The target is a BLUF domain-containing protein from Comamonadaceae.

Target sequence: MPPLREVLYISLLATDQSTTVVGQIVTLARARNLRDGITGLLVFDGMRFCQHLEGPPAAVQALLARLEADPRHVALRVLYDGVLAQRRYQRFEMGLAEVDVHEDLVDVDALDGRAALEYFIALRSRFDISG

Starting minibinder sequence: SPEIRRQMRINREFVRLFVQFFRRLYELKAAGELTDEGIEALKAEYLKKFQEYAKASNSEVDPQLQQLFDFFARFVKQ

Computed backbone of the complex, before any changes:
Amino acid sequence: MPPLREVLYISLLATDQSTTVVGQIVTLARARNLRDGITGLLVFDGMRFCQHLEGPPAAVQALLARLEADPRHVALRVLYDGVLAQRRYQRFEMGLAEVDVHEDLVDVDALDGRAALEYFIALRSRFDISG
Amino acid sequence: SPEIRRQMRINREFVRLFVQFFRRLYELKAAGELTDEGIEALKAEYLKKFQEYAKASNSEVDPQLQQLFDFFARFVKQ
């Protein structure tokens, strides 16, 4: 079986963008990722996007290029990029992070590499995941 | 800041409504009700939800909301 690639990135919704743009980003990401064999978790806290992606290397590369070119978000930073032997997610999911009690995505953004990845995976139980 | 946190809560709730609308489209499809009538009824239901939350939160509904609903409906119909 060919190896998979996994990426964790974080970014900010551009300050002049409406909430409809967030809906477009989420829905297009979900739709496109399903078609392209990308699974993972996208989390939004009302300002920050944090996405853990896994899939075929070429598909992940194409997705990252589109994300970097998309003006609807800014300050994109790849926190982890590596080879993955088997998927962690069954599908591409969406989650919402709390902001009044925890600043979980702020804490993820403070980390790099495997530490960021492991912290994000451990947070999954705290996100309001609809799927 | 309190203003930023308030805006983040508003943003999250609008996104929650988008996700619910998208899920409801698939429920209509599974029930054989993804028809023009079913889609328009669901759009009306969710437009009302967006408008009610915008009023409650002193925010405004994006004028492109209906275009997004139509995009979701076309995608799910495929």

All structures and binding changes described here are computed predictions, not measurements.

## Round 1: position 8

Compared with the starting design, p.Met8Phe is predicted to reduce affinity sharply. Met8, in the binder's first helix, lies against target Asp45, Gly46, Met47 and Val99. The variant cannot be placed reliably on the target, so a poor fit between the rigid ring and these loop residues is only an inference. The starting design remains the incumbent.

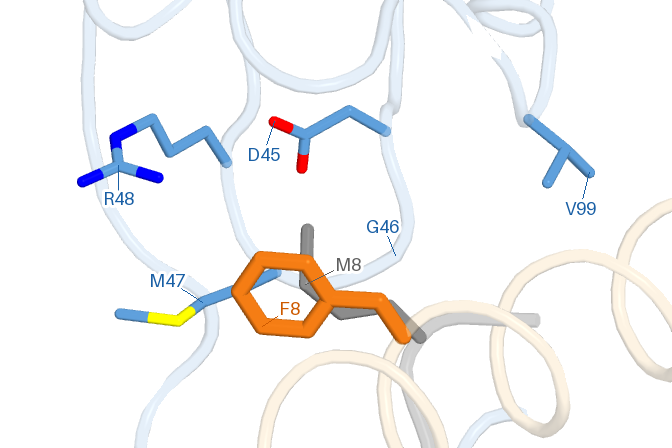
The p.Met8Phe site near target Asp45, Gly46, Met47 and Val99, with the old side chain gray, the new one orange and target residues blue. The close-ups each come from a single predicted structure, whose polar contacts are dashed; some don't hold up in repeat predictions, and the text doesn't count them.

## Round 2: positions 9, 12 and 14

According to the model, p.Arg9Tyr, p.Arg12Trp and p.Phe14Tyr together likely diminish binding greatly. In the incumbent, Arg9 and Arg12 form salt bridges with target Asp100 and Glu98, respectively, and Phe14 touches target Thr19. No dependable arrangement of the complex emerges, and the mutations are dropped. Removing two positive charges beside an acidic loop is a plausible cause, although no mutation is isolated.

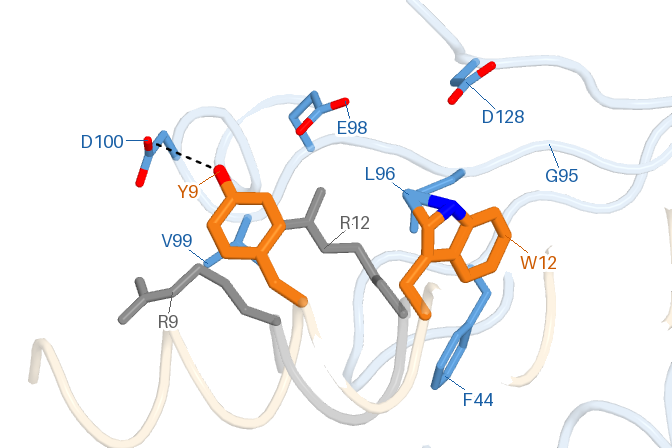
The p.Arg12Trp and p.Arg9Tyr sites near target Leu96, Glu98, Val99 and Asp100.

## Round 3: position 18

When p.Phe18Gln is modeled, the complex is strongly stabilized. Phe18, in the binder's first helix, rests against target Thr19, Thr20 and Gly23, whereas glutamine hydrogen-bonds to the backbone of Thr19 and Gly23. An amide probably suits this helical patch, where small side chains leave the backbone accessible, better than a bulky ring does. The variant becomes the incumbent.

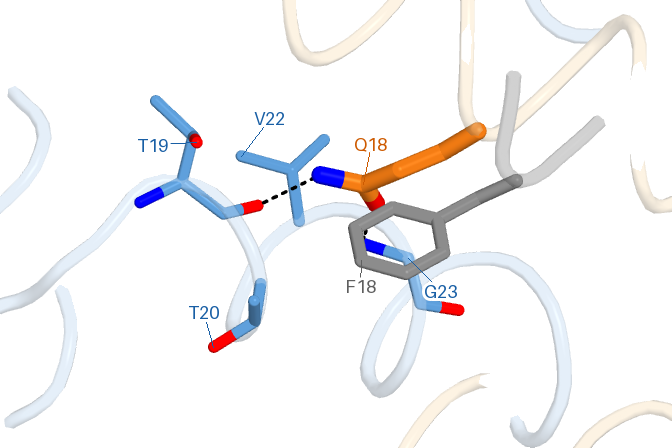
The p.Phe18Gln site near target Thr19, Thr20, Val22 and Gly23.

## Round 4: position 12

The computed result for p.Arg12Asp is much weaker binding. The incumbent's Arg12 lies along target Leu96 and Glu98 and hydrogen-bonds to the backbone of Ala97. Aspartate instead contacts target Asp45 and bonds to the backbone of Gly46. The shorter side chain appears unable to reach the old partners, and it brings a negative charge into an acidic region. Arg12 is retained.

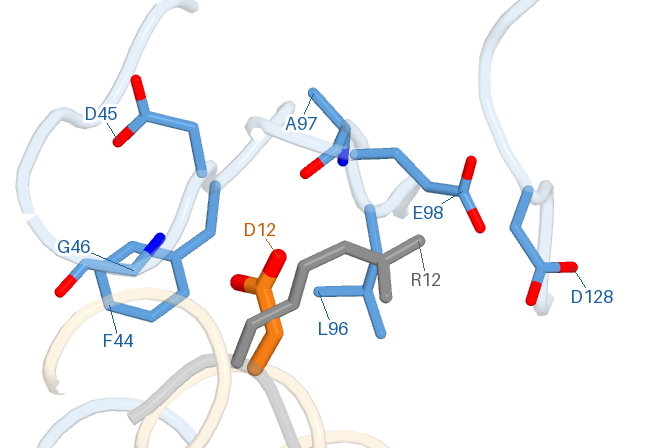
The p.Arg12Asp site near target Asp45, Gly46, Leu96, Ala97 and Glu98.

## Round 5: positions 4, 8 and 12

Relative to the incumbent, the combination of p.Ile4Phe, p.Met8Ser and p.Arg12Met is predicted to reduce affinity. Binder Phe4 reaches target Met47 and Arg48, where isoleucine only grazes Met47, but the small Ser8 gives up target Asp45 and Met47. Binder Met12 settles against target Phe44, Asp45, Gly46 and Leu96 without arginine's hydrogen bond to Ala97. The added packing apparently fails to offset these losses, and the set is discarded.

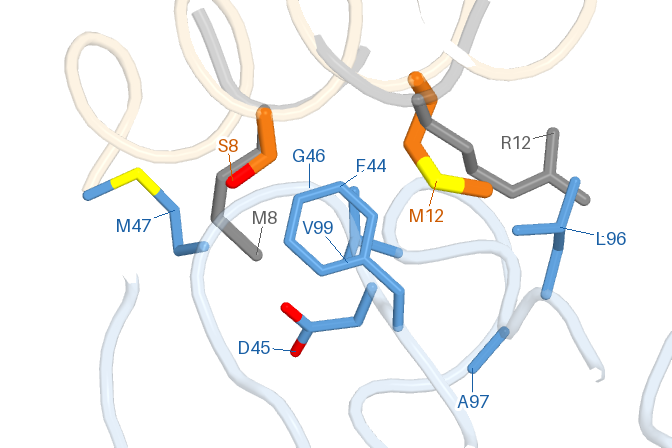
The p.Arg12Met and p.Met8Ser sites near target Phe44, Asp45, Gly46, Leu96 and Val99.

## Round 6: position 8

The model suggests that p.Met8Leu likely diminishes binding. Leucine keeps methionine's contacts with target Gly46, Met47 and Val99 but misses Asp45, and binder Asn11 loses contact with target Phe44. Hydrophobicity alone therefore seems insufficient here, and methionine's unbranched reach may matter. The incumbent stands.

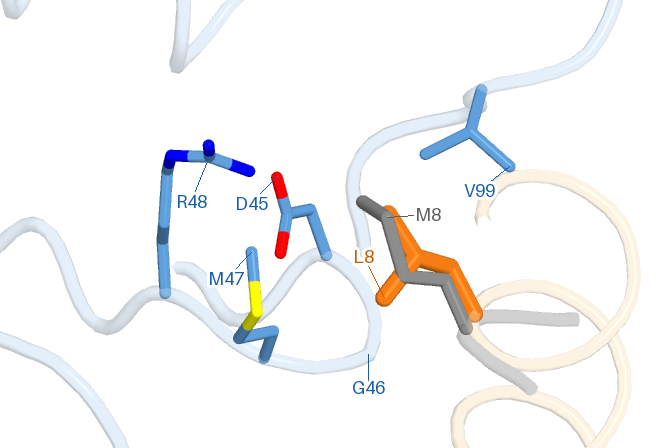
The p.Met8Leu site near target Asp45, Gly46, Met47 and Val99.

## Round 7: positions 8 and 68

With p.Met8Leu and p.Leu68Val modeled together, the complex is strongly destabilized. Binder Leu8 again misses target Asp45, while position 68, in the binder's third helix, touches target Thr20 as either leucine or valine. The loss exceeds that for p.Met8Leu alone, which implicates valine in this background, although its contacts do not show why. Neither mutation is kept.

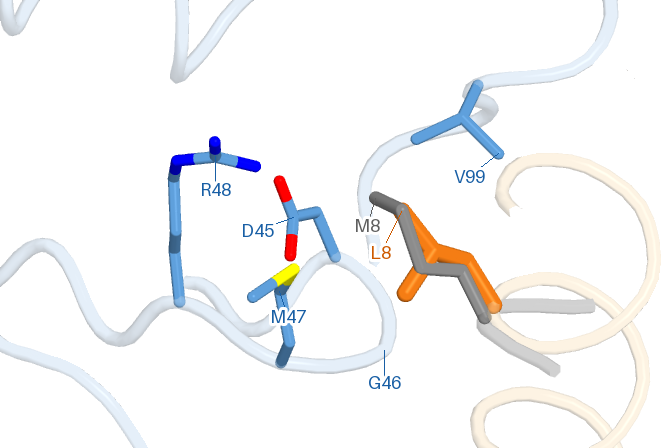
The p.Met8Leu site with target Asp45, Gly46, Met47, Arg48 and Val99.

## Round 8: positions 22 and 23

For p.Phe22Leu with p.Arg23Asn, the calculation gives tighter binding. In the binder's first helix, Leu22 keeps phenylalanine's contact with target Arg30 and adds Thr27. Binder Arg23 only brushes target Ser130, whereas asparagine hydrogen-bonds to that residue's backbone and to target Arg30. A neutral amide may be a better neighbor for Arg30 than another positive charge, but the two mutations' contributions cannot be separated. Both pass into the incumbent.

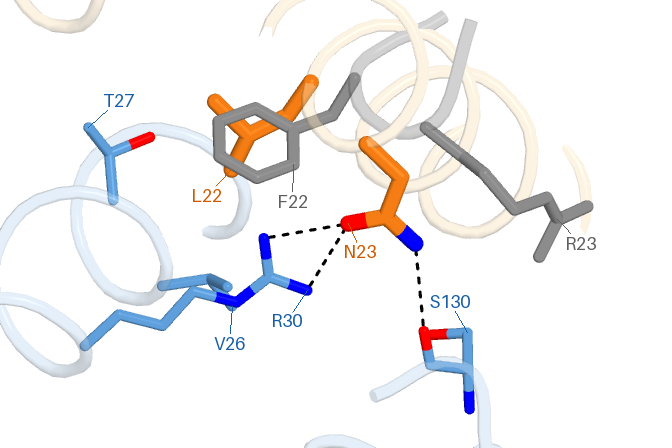
The p.Phe22Leu and p.Arg23Asn sites near target Val26, Thr27, Arg30 and Ser130.

## Round 9: positions 64 and 75

Against the incumbent, p.Gln64Asp with p.Phe75Ile is predicted to leave affinity about the same. In the binder's third helix, Asp64 loses a marginal contact with target Thr20, and Ile75 keeps target Thr27 and Leu28 while losing Ala31. An aliphatic side chain seems adequate on this stretch of target helix. The pair is not adopted.

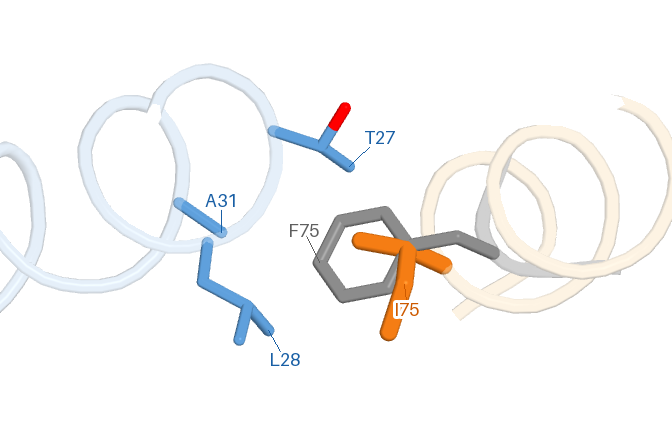
The p.Phe75Ile site near target Thr27, Leu28 and Ala31.

## Round 10: position 4

Judging by the model, p.Ile4Val likely has little effect on binding. Either side chain, near the start of the binder's first helix, only skims target Met47, so removing one carbon presumably costs little packing. Ile4 stays.

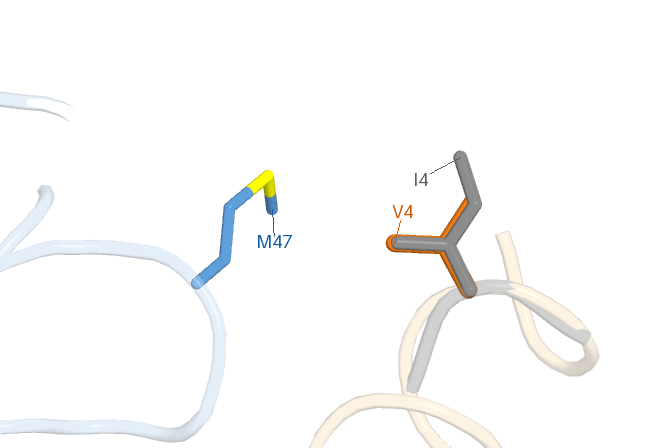
The p.Ile4Val site near target Met47.

## Round 11: position 64

When p.Gln64Asp is modeled alone, the complex is essentially unaffected. Binder Gln64 makes only glancing contact with target Thr20, and aspartate has no consistent partner, as expected at the edge of an interface. The incumbent is unchanged.

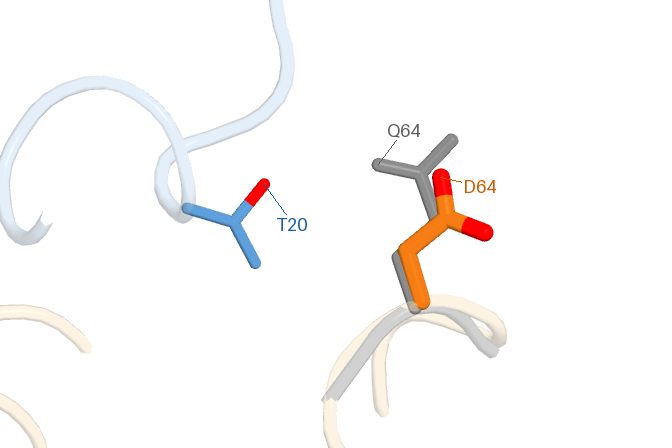
The p.Gln64Asp site near target Thr20.

## Round 12: positions 64 and 66

Computed binding for p.Gln64Asp with p.Gln66Asp is largely unaltered. Binder position 64 again loses its faint contact with target Thr20, and position 66 does not engage the target steadily in either form. The two added charges are probably tolerated because they lie outside the contact surface. Neither is carried forward.

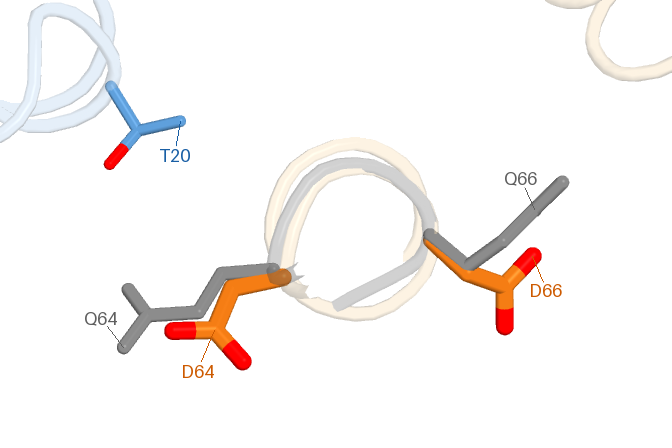
The p.Gln64Asp and p.Gln66Asp sites, shown with target Thr20.

## Round 13: positions 11, 14 and 64

Together, p.Asn11Leu, p.Phe14Thr and p.Gln64Met are predicted to lower affinity relative to the incumbent. Binder Leu11 preserves asparagine's packing against target Thr19, Phe44 and Gly46, but its side chain cannot hydrogen-bond to the Gly46 backbone. Binder Thr14 loses a slight contact with target Thr19, and binder Met64 remains peripheral. The missing hydrogen bond is a plausible cause, though it is not tested separately. The set is dropped.

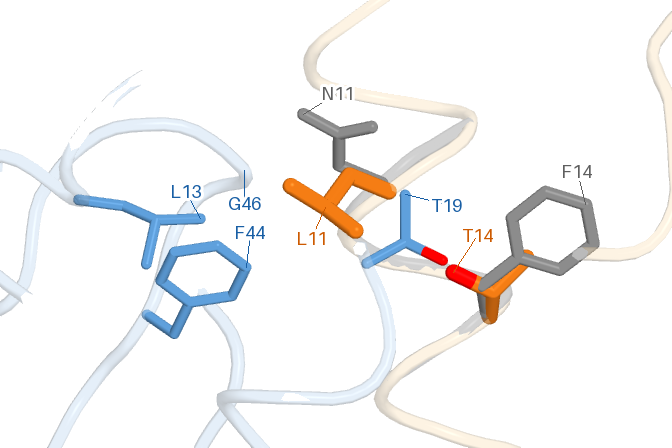
The p.Asn11Leu and p.Phe14Thr sites near target Leu13, Thr19, Phe44 and Gly46.

## Round 14: positions 8, 68 and 72

The model indicates that p.Met8Arg, p.Leu68Asn and p.Phe72Met likely have little net effect on binding. Binder Arg8 retains packing against target Gly46, Met47 and Val99 and forms salt bridges with Asp45 and Glu103, but sits close to the target's positively charged Arg48. Binder Asn68 adds hydrogen bonds to target Thr20 and Gln24, while binder Met72 keeps target Gly23 and loses Thr27.

Gains and losses may cancel, and the incumbent stays. Like methionine, arginine is long and flexible and reaches target Asp45, which may explain its apparent tolerance.

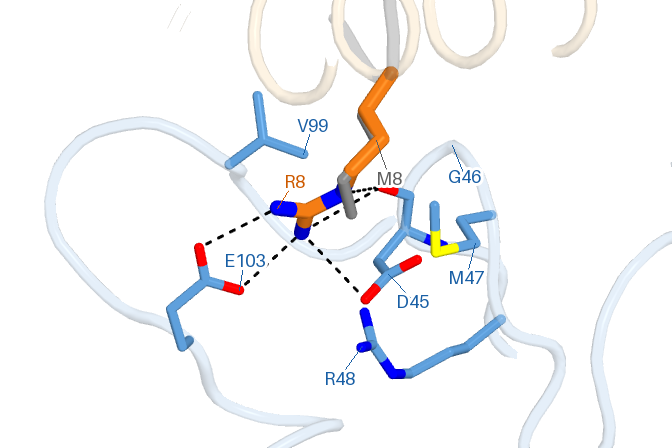
The p.Met8Arg site near target Asp45, Met47, Arg48, Val99 and Glu103.

## Round 15: position 62

Modeling p.Asp62Pro leaves the complex about as stable as before. Asp62, in a binder loop, hydrogen-bonds to target Ser18 and rests against Thr20, whereas proline only grazes target Ser18, Thr19 and Thr20. The hydrogen bond thus seems to contribute little, perhaps because water can replace it. Asp62 is retained.

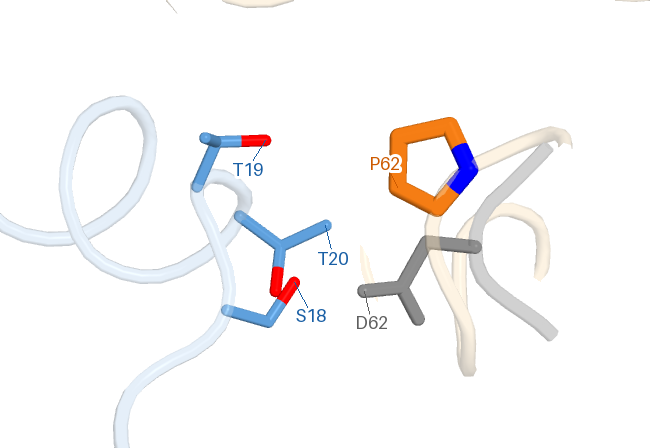
The p.Asp62Pro site near target Ser18, Thr19 and Thr20.

## Round 16: positions 8 and 16

The calculation for p.Met8Tyr with p.Arg16Ile gives much weaker binding. Binder Tyr8 loses target Asp45, and binder Asn11 again parts from target Phe44. Binder Ile16 still touches target Leu96 but removes a positive charge near acidic target residues. The result echoes that for phenylalanine at position 8, although either mutation could contribute. Both are discarded.

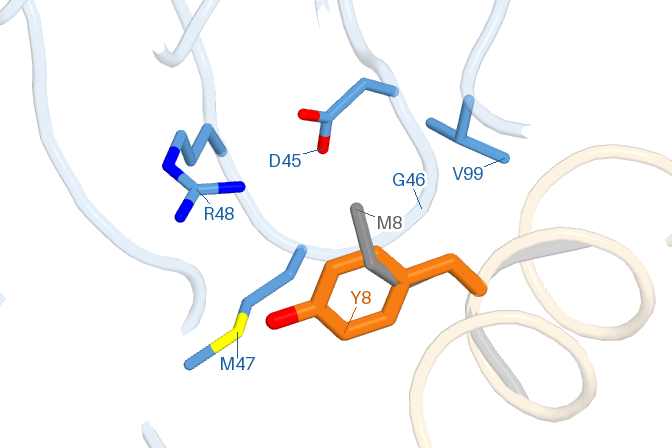
The p.Met8Tyr site near target Asp45, Gly46, Met47 and Val99.

## Round 17: positions 14, 72 and 75

Compared with the incumbent, p.Phe14Asn, p.Phe72Met and p.Phe75Ile together are predicted to enhance affinity. Their own contacts do not explain the gain: binder Asn14 still only brushes target Thr19, Met72 keeps target Gly23 and Thr27, and Ile75 keeps target Thr27 and Leu28 but loses Ala31.

Elsewhere, binder Gln18 gains a hydrogen bond to target Thr19, and binder Leu22 and Leu68 gain contacts with target Val26 and Gly23, respectively. Removing three rings may let the binder settle more closely against the target helix, but no single mutation can be credited. All three enter the incumbent.

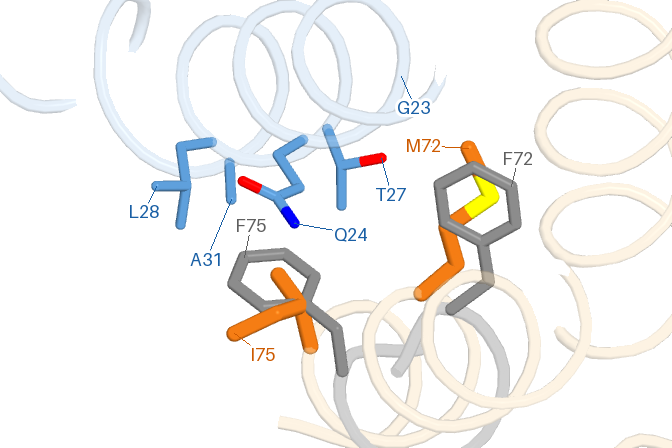
The p.Phe75Ile and p.Phe72Met sites near target Gly23, Thr27, Leu28 and Ala31.

## Round 18: position 53

According to the model, p.Tyr53His likely makes little difference to binding. The position lies in the binder's second helix, and neither side chain has sustained contact with the target. The mutation is not kept.

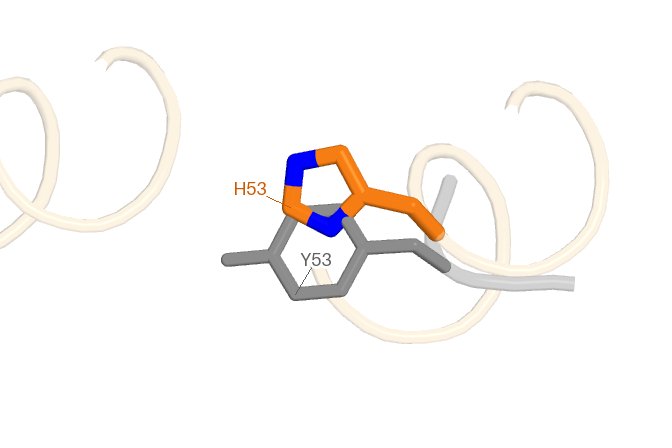
The p.Tyr53His site, with no target residue near enough to be drawn.

## Overall ranking and target preferences

The round 17 variant ranks highest and is predicted to bind far better than the starting design, with a confidently modeled interface. It carries p.Phe14Asn, p.Phe18Gln, p.Phe22Leu, p.Arg23Asn, p.Phe72Met and p.Phe75Ile.

Final sequence: SPEIRRQMRINRENVRLQVQFLNRLYELKAAGELTDEGIEALKAEYLKKFQEYAKASNSEVDPQLQQLFDFMARIVKQ

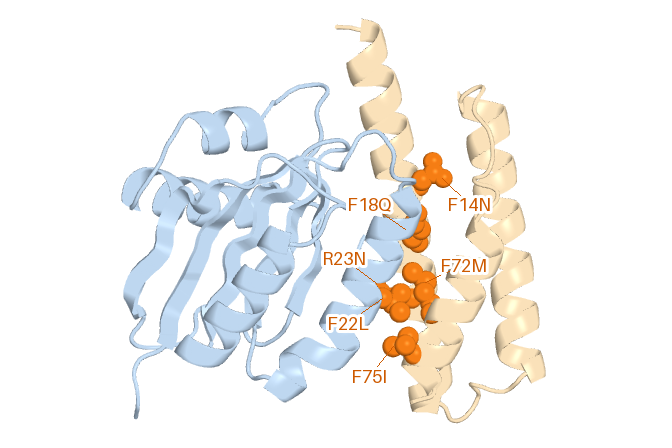
The final complex, with the target pale blue, the binder pale orange and side chains that differ from the start as orange spheres.

The predictions favor a binder whose first helix carries most of the interface. Position 8 suits a long, flexible side chain such as methionine that reaches target Asp45 as well as Gly46, Met47 and Val99. Arginines at binder positions 5, 9, 12 and 16 complement the acidic surface around target Glu98, Asp100, Glu103 and Asp128, although only position 12 is varied alone. Amides at binder positions 11, 18 and 23 hydrogen-bond to the target backbone, with the clearest support for Gln18.

Nonaromatic hydrophobic residues serve well at binder positions 22, 72 and 75, covering the target helix around Thr27 alongside binder Leu68 and Phe71. Binder Val15 adds packing against target Val22, Phe44 and Leu96, while binder positions 4, 53, 62, 64 and 66 appear to matter little.

The predictions disfavor leucine or an aromatic ring at binder position 8, aspartate at 12 and phenylalanine at 18. Less directly, the combined mutations argue against shortening Leu68 to valine, giving up the Asn11 hydrogen bond or removing the arginines that face the target's acidic loops.